User: The target is a RecJ OB domain-containing protein from unclassified Candidatus Omnitrophota: MEITDFLLSDYASVDNNGKFTLVGAGFTEIAAKQLPFVHPIMYIFIRLGVTQQDIGQNRLEFLIIGEKGQIFRAEMNVTVKGHSQRLKYIPITSQILNLKFNYPGEYDIELRINGKIHKCQTLSIKQILNKKT

The starting nanobody, numbered sequentially along its chain, is: QVQLQESGGGLVQAGGSLRLSCAASGNILSNNPAGWYRQAPGKEREFVASINRDGSTNYADSVKGRFTISRDNAKNTVYLQMNSLKPEDTAVYYCAVLAGLIPDDDITIDYWGQGTQVTVSS

Expert: All structures and binding outcomes here are computed predictions, not measurements.

User: Round 1 swaps the nanobody's CDR3 residues I to S at position 102, I to W at 107, I to N at 109 and Y to M at 111. What happens?

Expert: The isoleucines cover target V80, I90 and I92, while the tyrosine meets target M76, T93 and S94. The swaps are predicted to be harmless but no help, so the start remains the running best. W107 still rests on target I90, and the other three make little contact. New contacts from binder D105 and D106 to target K81 and H83 may compensate.

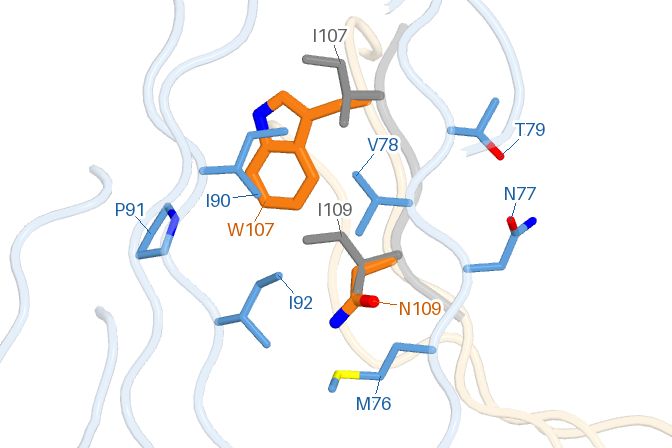
I to W at 107 and I to N at 109 near target I90 and I92, with old side chains gray, new ones orange and target residues blue. In every panel, a dashed line is a polar contact in that particular model; the text counts only contacts that most of the models share.

User: Round 2 tries I to L at position 102, I to S at 107, I to F at 109 and D to Y at 110.

Expert: The isoleucines touch that same hydrophobic patch, and D110 pairs backbones with target N77. This version is predicted to bind far worse. No reliable pose emerges, so contacts cannot explain why.

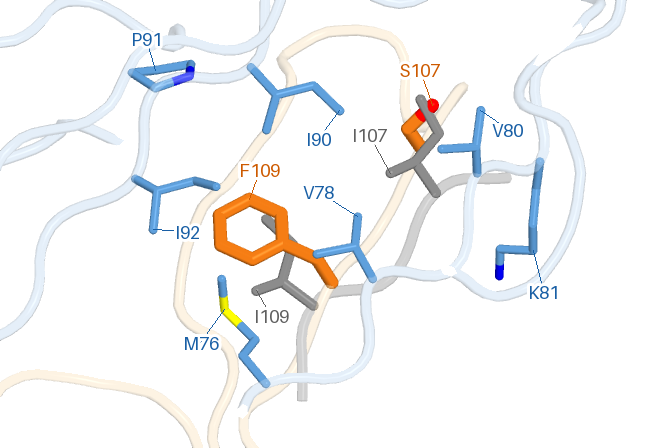
I to F at 109 and I to S at 107 near target V80, I90 and I92.

User: What about G to L at position 26 with I to A at 102?

Expert: G26, in CDR1, grazes target Q95 and L97, and I102 leans on target I90. The modelled interaction gets much weaker. L26 gains nothing, and A102 loses its contact. Serine at 102 loses it too without an overall cost, so replacing the flexible glycine may be the problem.

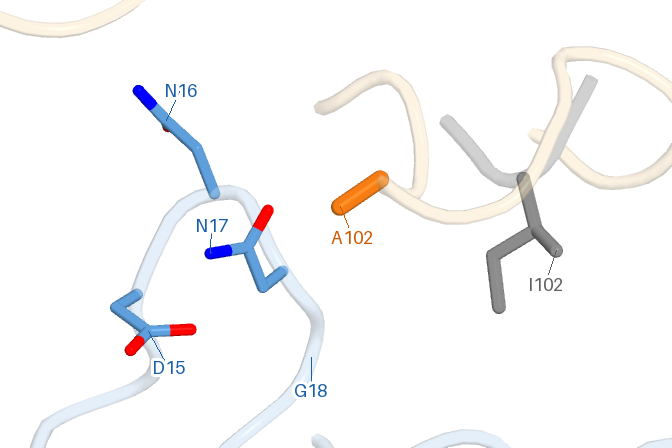
I to A at 102 near target N16 and N17, with the old binder laid onto the new pose.

User: Round 4 swaps G to S at position 26, N to D at 27, D to Y at 105 and I to S at 107.

Expert: G26 and N27 meet target Q95, D105 forms a salt bridge with target K88, and I107 covers target V80 and I90. The set is predicted to destabilize the complex. S26 and Y105 lie against target Q95 and K88 respectively, but the salt bridge and hydrogen bonds to Q95 disappear. S107 hardly reaches the target, probably being too small and polar for that patch.

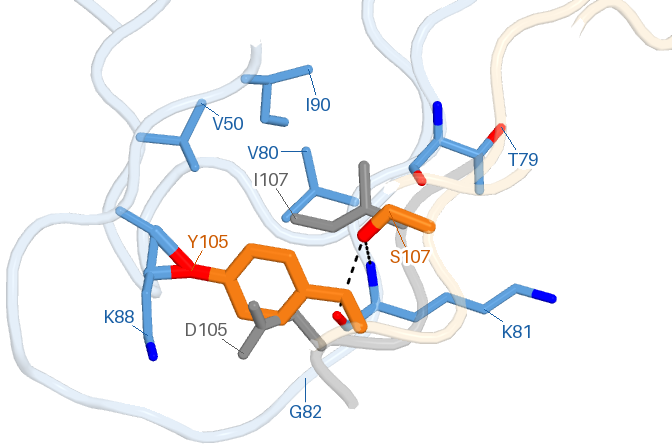
I to S at 107 and D to Y at 105 near target V80, K88 and I90.

User: And D to Y at position 104 with D to R at 110?

Expert: D104 has no lasting contact, and D110 pairs with target N77. The design is predicted to bind better and becomes the running best. Y104 lies against target K88 and I90, R110 keeps the backbone pairing, and the pose shifts. The ring plausibly buries nonpolar surface, though either swap could be responsible.

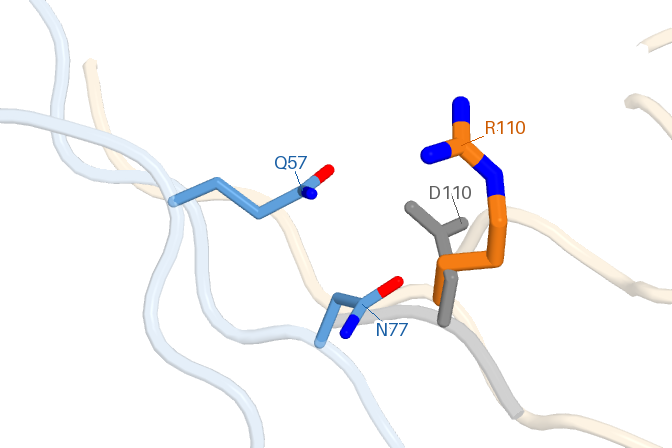
D to R at 110 near target Q57 and N77.

User: Round 6 swaps I to P at position 102 and P to F at 103.

Expert: In the shifted pose, I102 has no steady partner and P103 touches target N17. The pair is predicted to stabilize the complex and is carried forward. P102 meets target N16, while F103 nestles among target V14, N17, G18 and P91. The larger ring probably covers surface that proline cannot reach.

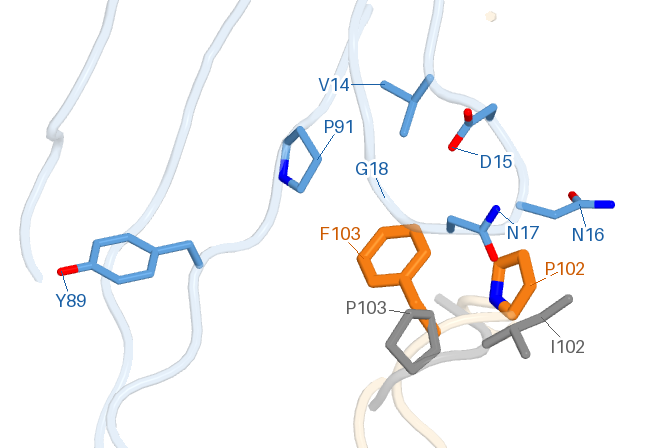
P to F at 103 and I to P at 102 near target V14, N16, N17 and P91.

User: How do Y to D at position 104 and R to P at 110 fare?

Expert: Y104 touches target K88 and bonds to the backbone of target Y89, while R110 pairs with target N77. The swaps are predicted to be very harmful, leaving no trustworthy pose. Proline lacks a backbone NH, so it may break the strand pairing.

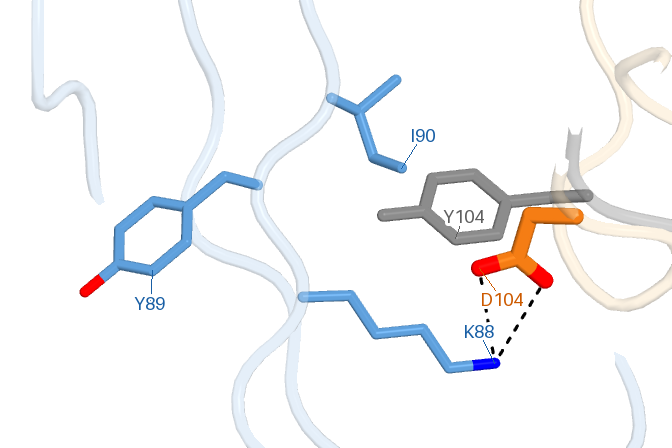
Y to D at 104 near target K88, Y89 and I90.

User: Round 8 tries L to Y at position 101, Y to W at 104, R to W at 110 and Y to H at 111.

Expert: L101 rests on target I90, Y111 brushes target E75 and M76, and Y104 and R110 sit as before. The modelled interaction gets far weaker. Y101 and W104 both reach target V14, I90 and P91, W110 keeps the pairing, and H111 meets target M76. Binder F103 loses V14 and P91, suggesting that the new rings crowd it out.

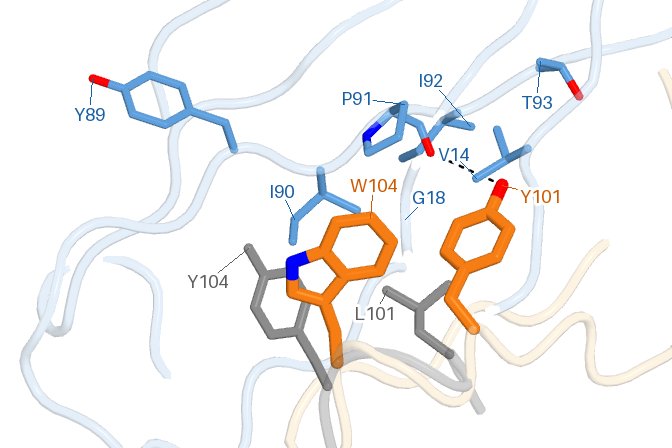
Y to W at 104 and L to Y at 101 near target V14, I90 and P91.

User: What of N to S at position 52 and S to G at 56?

Expert: Neither CDR2 residue holds the target. Predicted binding is about the same, and the running best stands. The replacements make no steady contact either, which likely explains it.

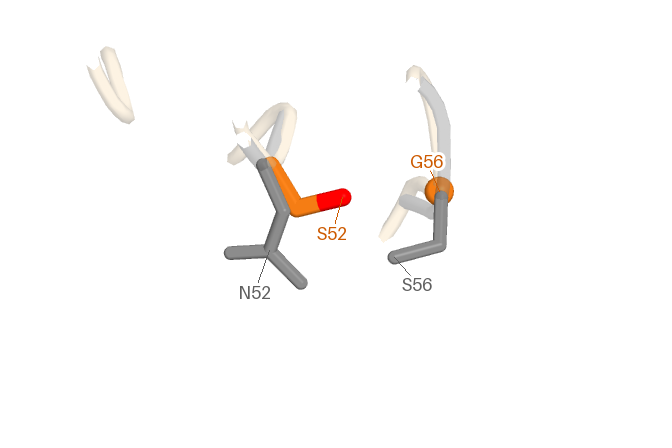
N to S at 52 and S to G at 56, with no target residue close enough to draw.

User: Round 10 swaps P to Q at position 102 and I to H at 109.

Expert: P102 touches target N16, and I109 sits on target M76 and I92. The pair is predicted to destabilize the complex greatly. Q102 keeps its partner, H109 trades target I92 for V78, and binder F103 again leaves target V14 and P91. Losing proline's rigidity may unsettle the loop, or histidine may fit poorly.

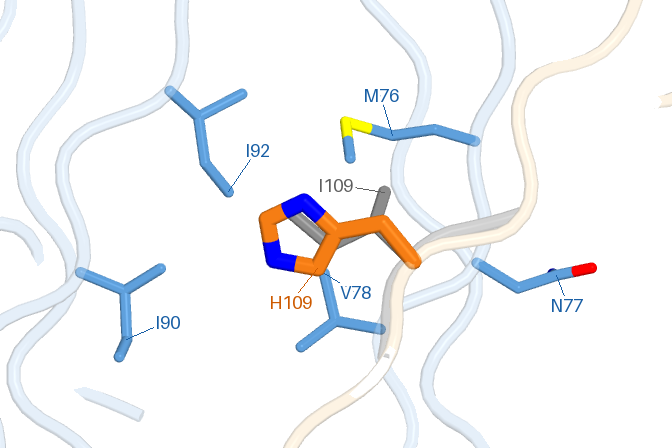
I to H at 109 near target M76, V78 and I92.

User: Next come Y to L at position 104, D to E at 106, I to M at 107 and T to D at 108.

Expert: On the target, Y104 meets K88 and Y89, D106 holds K81, H83 and K88, I107 touches I90, and T108 pairs with T79. The result is predicted to bind worse, although L104 and M107 cover target I90 and D108 adds a salt bridge to target K81. Lost hydrogen bonds to target Y89 and H83 may outweigh those contacts.

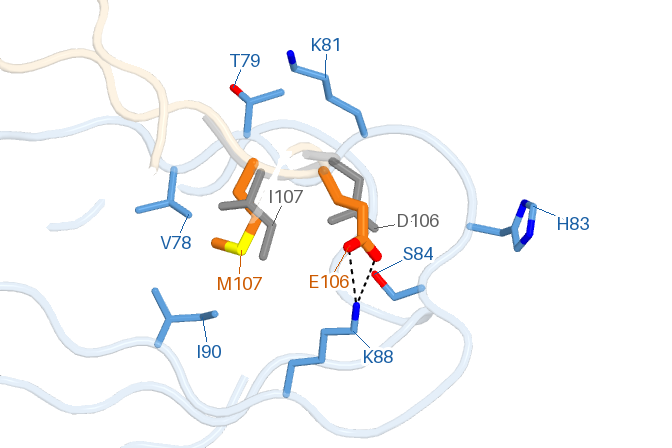
D to E at 106 and I to M at 107 near target K81, H83, K88 and I90.

User: Round 12 swaps R to F at position 110 and Y to R at 111.

Expert: R110 pairs with target N77, and Y111 skims target E75 and M76. This is predicted to be harmful. F110 keeps the pairing and R111 engages target M76 and T93, while binder W112 loses its hydrogen bond to target N77. These mixed changes offer no clear explanation.

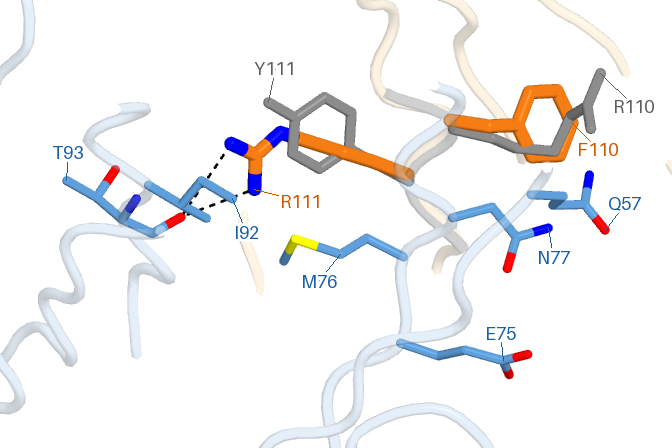
R to F at 110 and Y to R at 111 near target M76, N77 and T93.

User: What about Y to D at position 104 with R to E at 110?

Expert: The old residues meet target K88, Y89 and N77. The modelled interaction gets weaker. D104 gains a salt bridge to target K88 and E110 a hydrogen bond to target N77, but binder W112 loses target M76 and N77. Glutamate may compete with W112 for that asparagine.

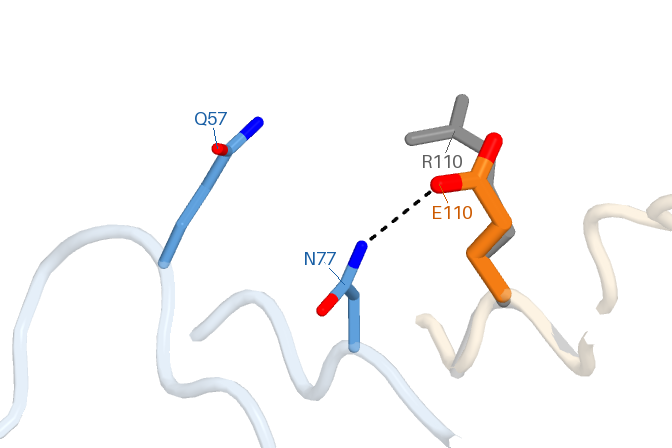
R to E at 110 near target Q57 and N77.

User: Round 14 tries D to G at position 54, L to D at 98, A to V at 99 and D to P at 105.

Expert: Only D105 reaches the target, brushing its H83. The set is predicted to be helpful and gives the new running best. None of the new residues makes steady contact, but binder Y104 trades target Y89 for I90, and Y111 bonds to the backbone of target T93. The benefit may be indirect, perhaps through loop shape.

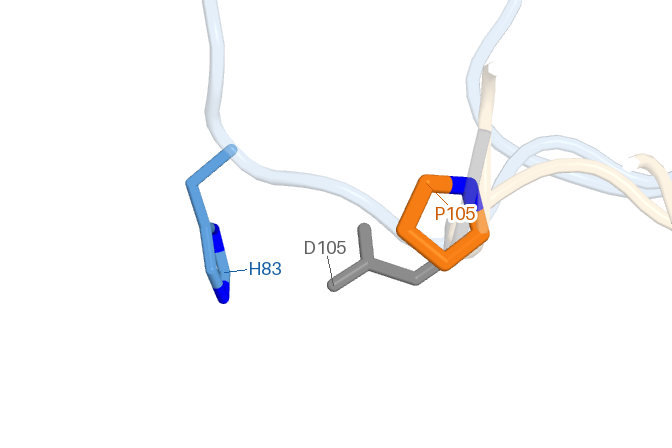
D to P at 105 near target H83.

User: And D to Q at position 106 with I to Y at 109?

Expert: D106 pairs with target K81 and forms a salt bridge with target K88, while I109 rests on target I92. The design is predicted to bind worse. Y109 spreads across target M76, V78, I90 and I92, but Q106 lacks the salt bridge and binder F103 slips off target V14 and P91. Either loss could outweigh the extra packing.

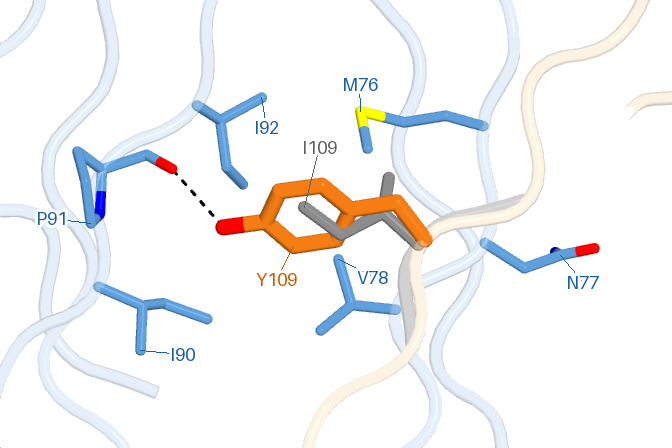
I to Y at 109 near target M76, V78, I90 and I92.

User: Round 16 repeats Y to D at position 104 and R to E at 110 on the current running best.

Expert: Y104 now covers target K88 and I90, and R110 still pairs with target N77. The swaps are predicted to destabilize the complex severely. D104 again bridges to K88 and E110 bonds to N77, but position 104 loses I90, and binder Y111 and W112 lose hydrogen bonds. The new polar contacts apparently cannot repay those losses.

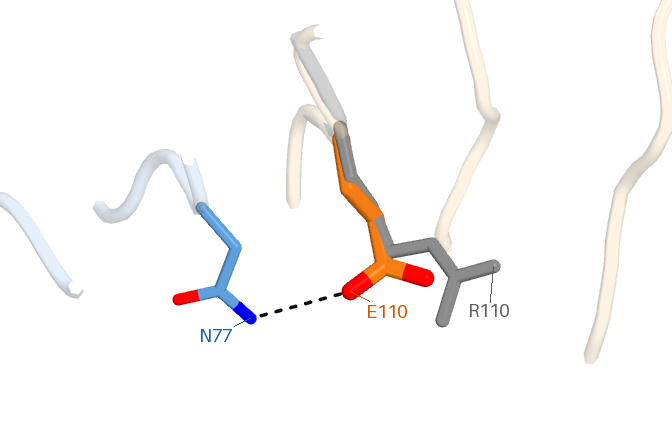
R to E at 110 beside target N77.

User: Which design comes out best?

Expert: The one carrying the swaps from rounds 5, 6 and 14 is predicted to bind far better than the start, with a confidently modelled interface: QVQLQESGGGLVQAGGSLRLSCAASGNILSNNPAGWYRQAPGKEREFVASINRGGSTNYADSVKGRFTISRDNAKNTVYLQMNSLKPEDTAVYYCAVDVGLPFYPDITIRYWGQGTQVTVSS

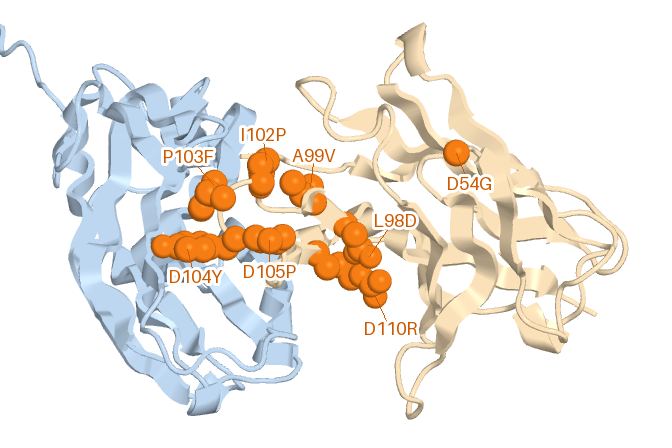
The whole final complex, with the target pale blue, the binder pale orange and side chains that differ from the start as orange spheres.

User: What does this target want from a binder?

Expert: The predictions favor an extended strand, with binder positions 106, 108, 110 and 112 pairing backbones with target K81, T79, N77 and E75. Between them, hydrophobic I107, I109 and Y111 cover target I90, I92 and M76, while acidic D106 meets target K88. They also favor P102 on target N16, aromatic F103 against target V14 and P91, and Y104 over target K88 and I90, together with arginine at 110.

Because the swaps come in groups, single-position lessons are inferences. The predictions argue against serine at 107, rings at 109, replacing G26, and aspartate at 104 combined with glutamate or proline at 110. Extra contacts are no bargain in these models when they come with F103 leaving its seat.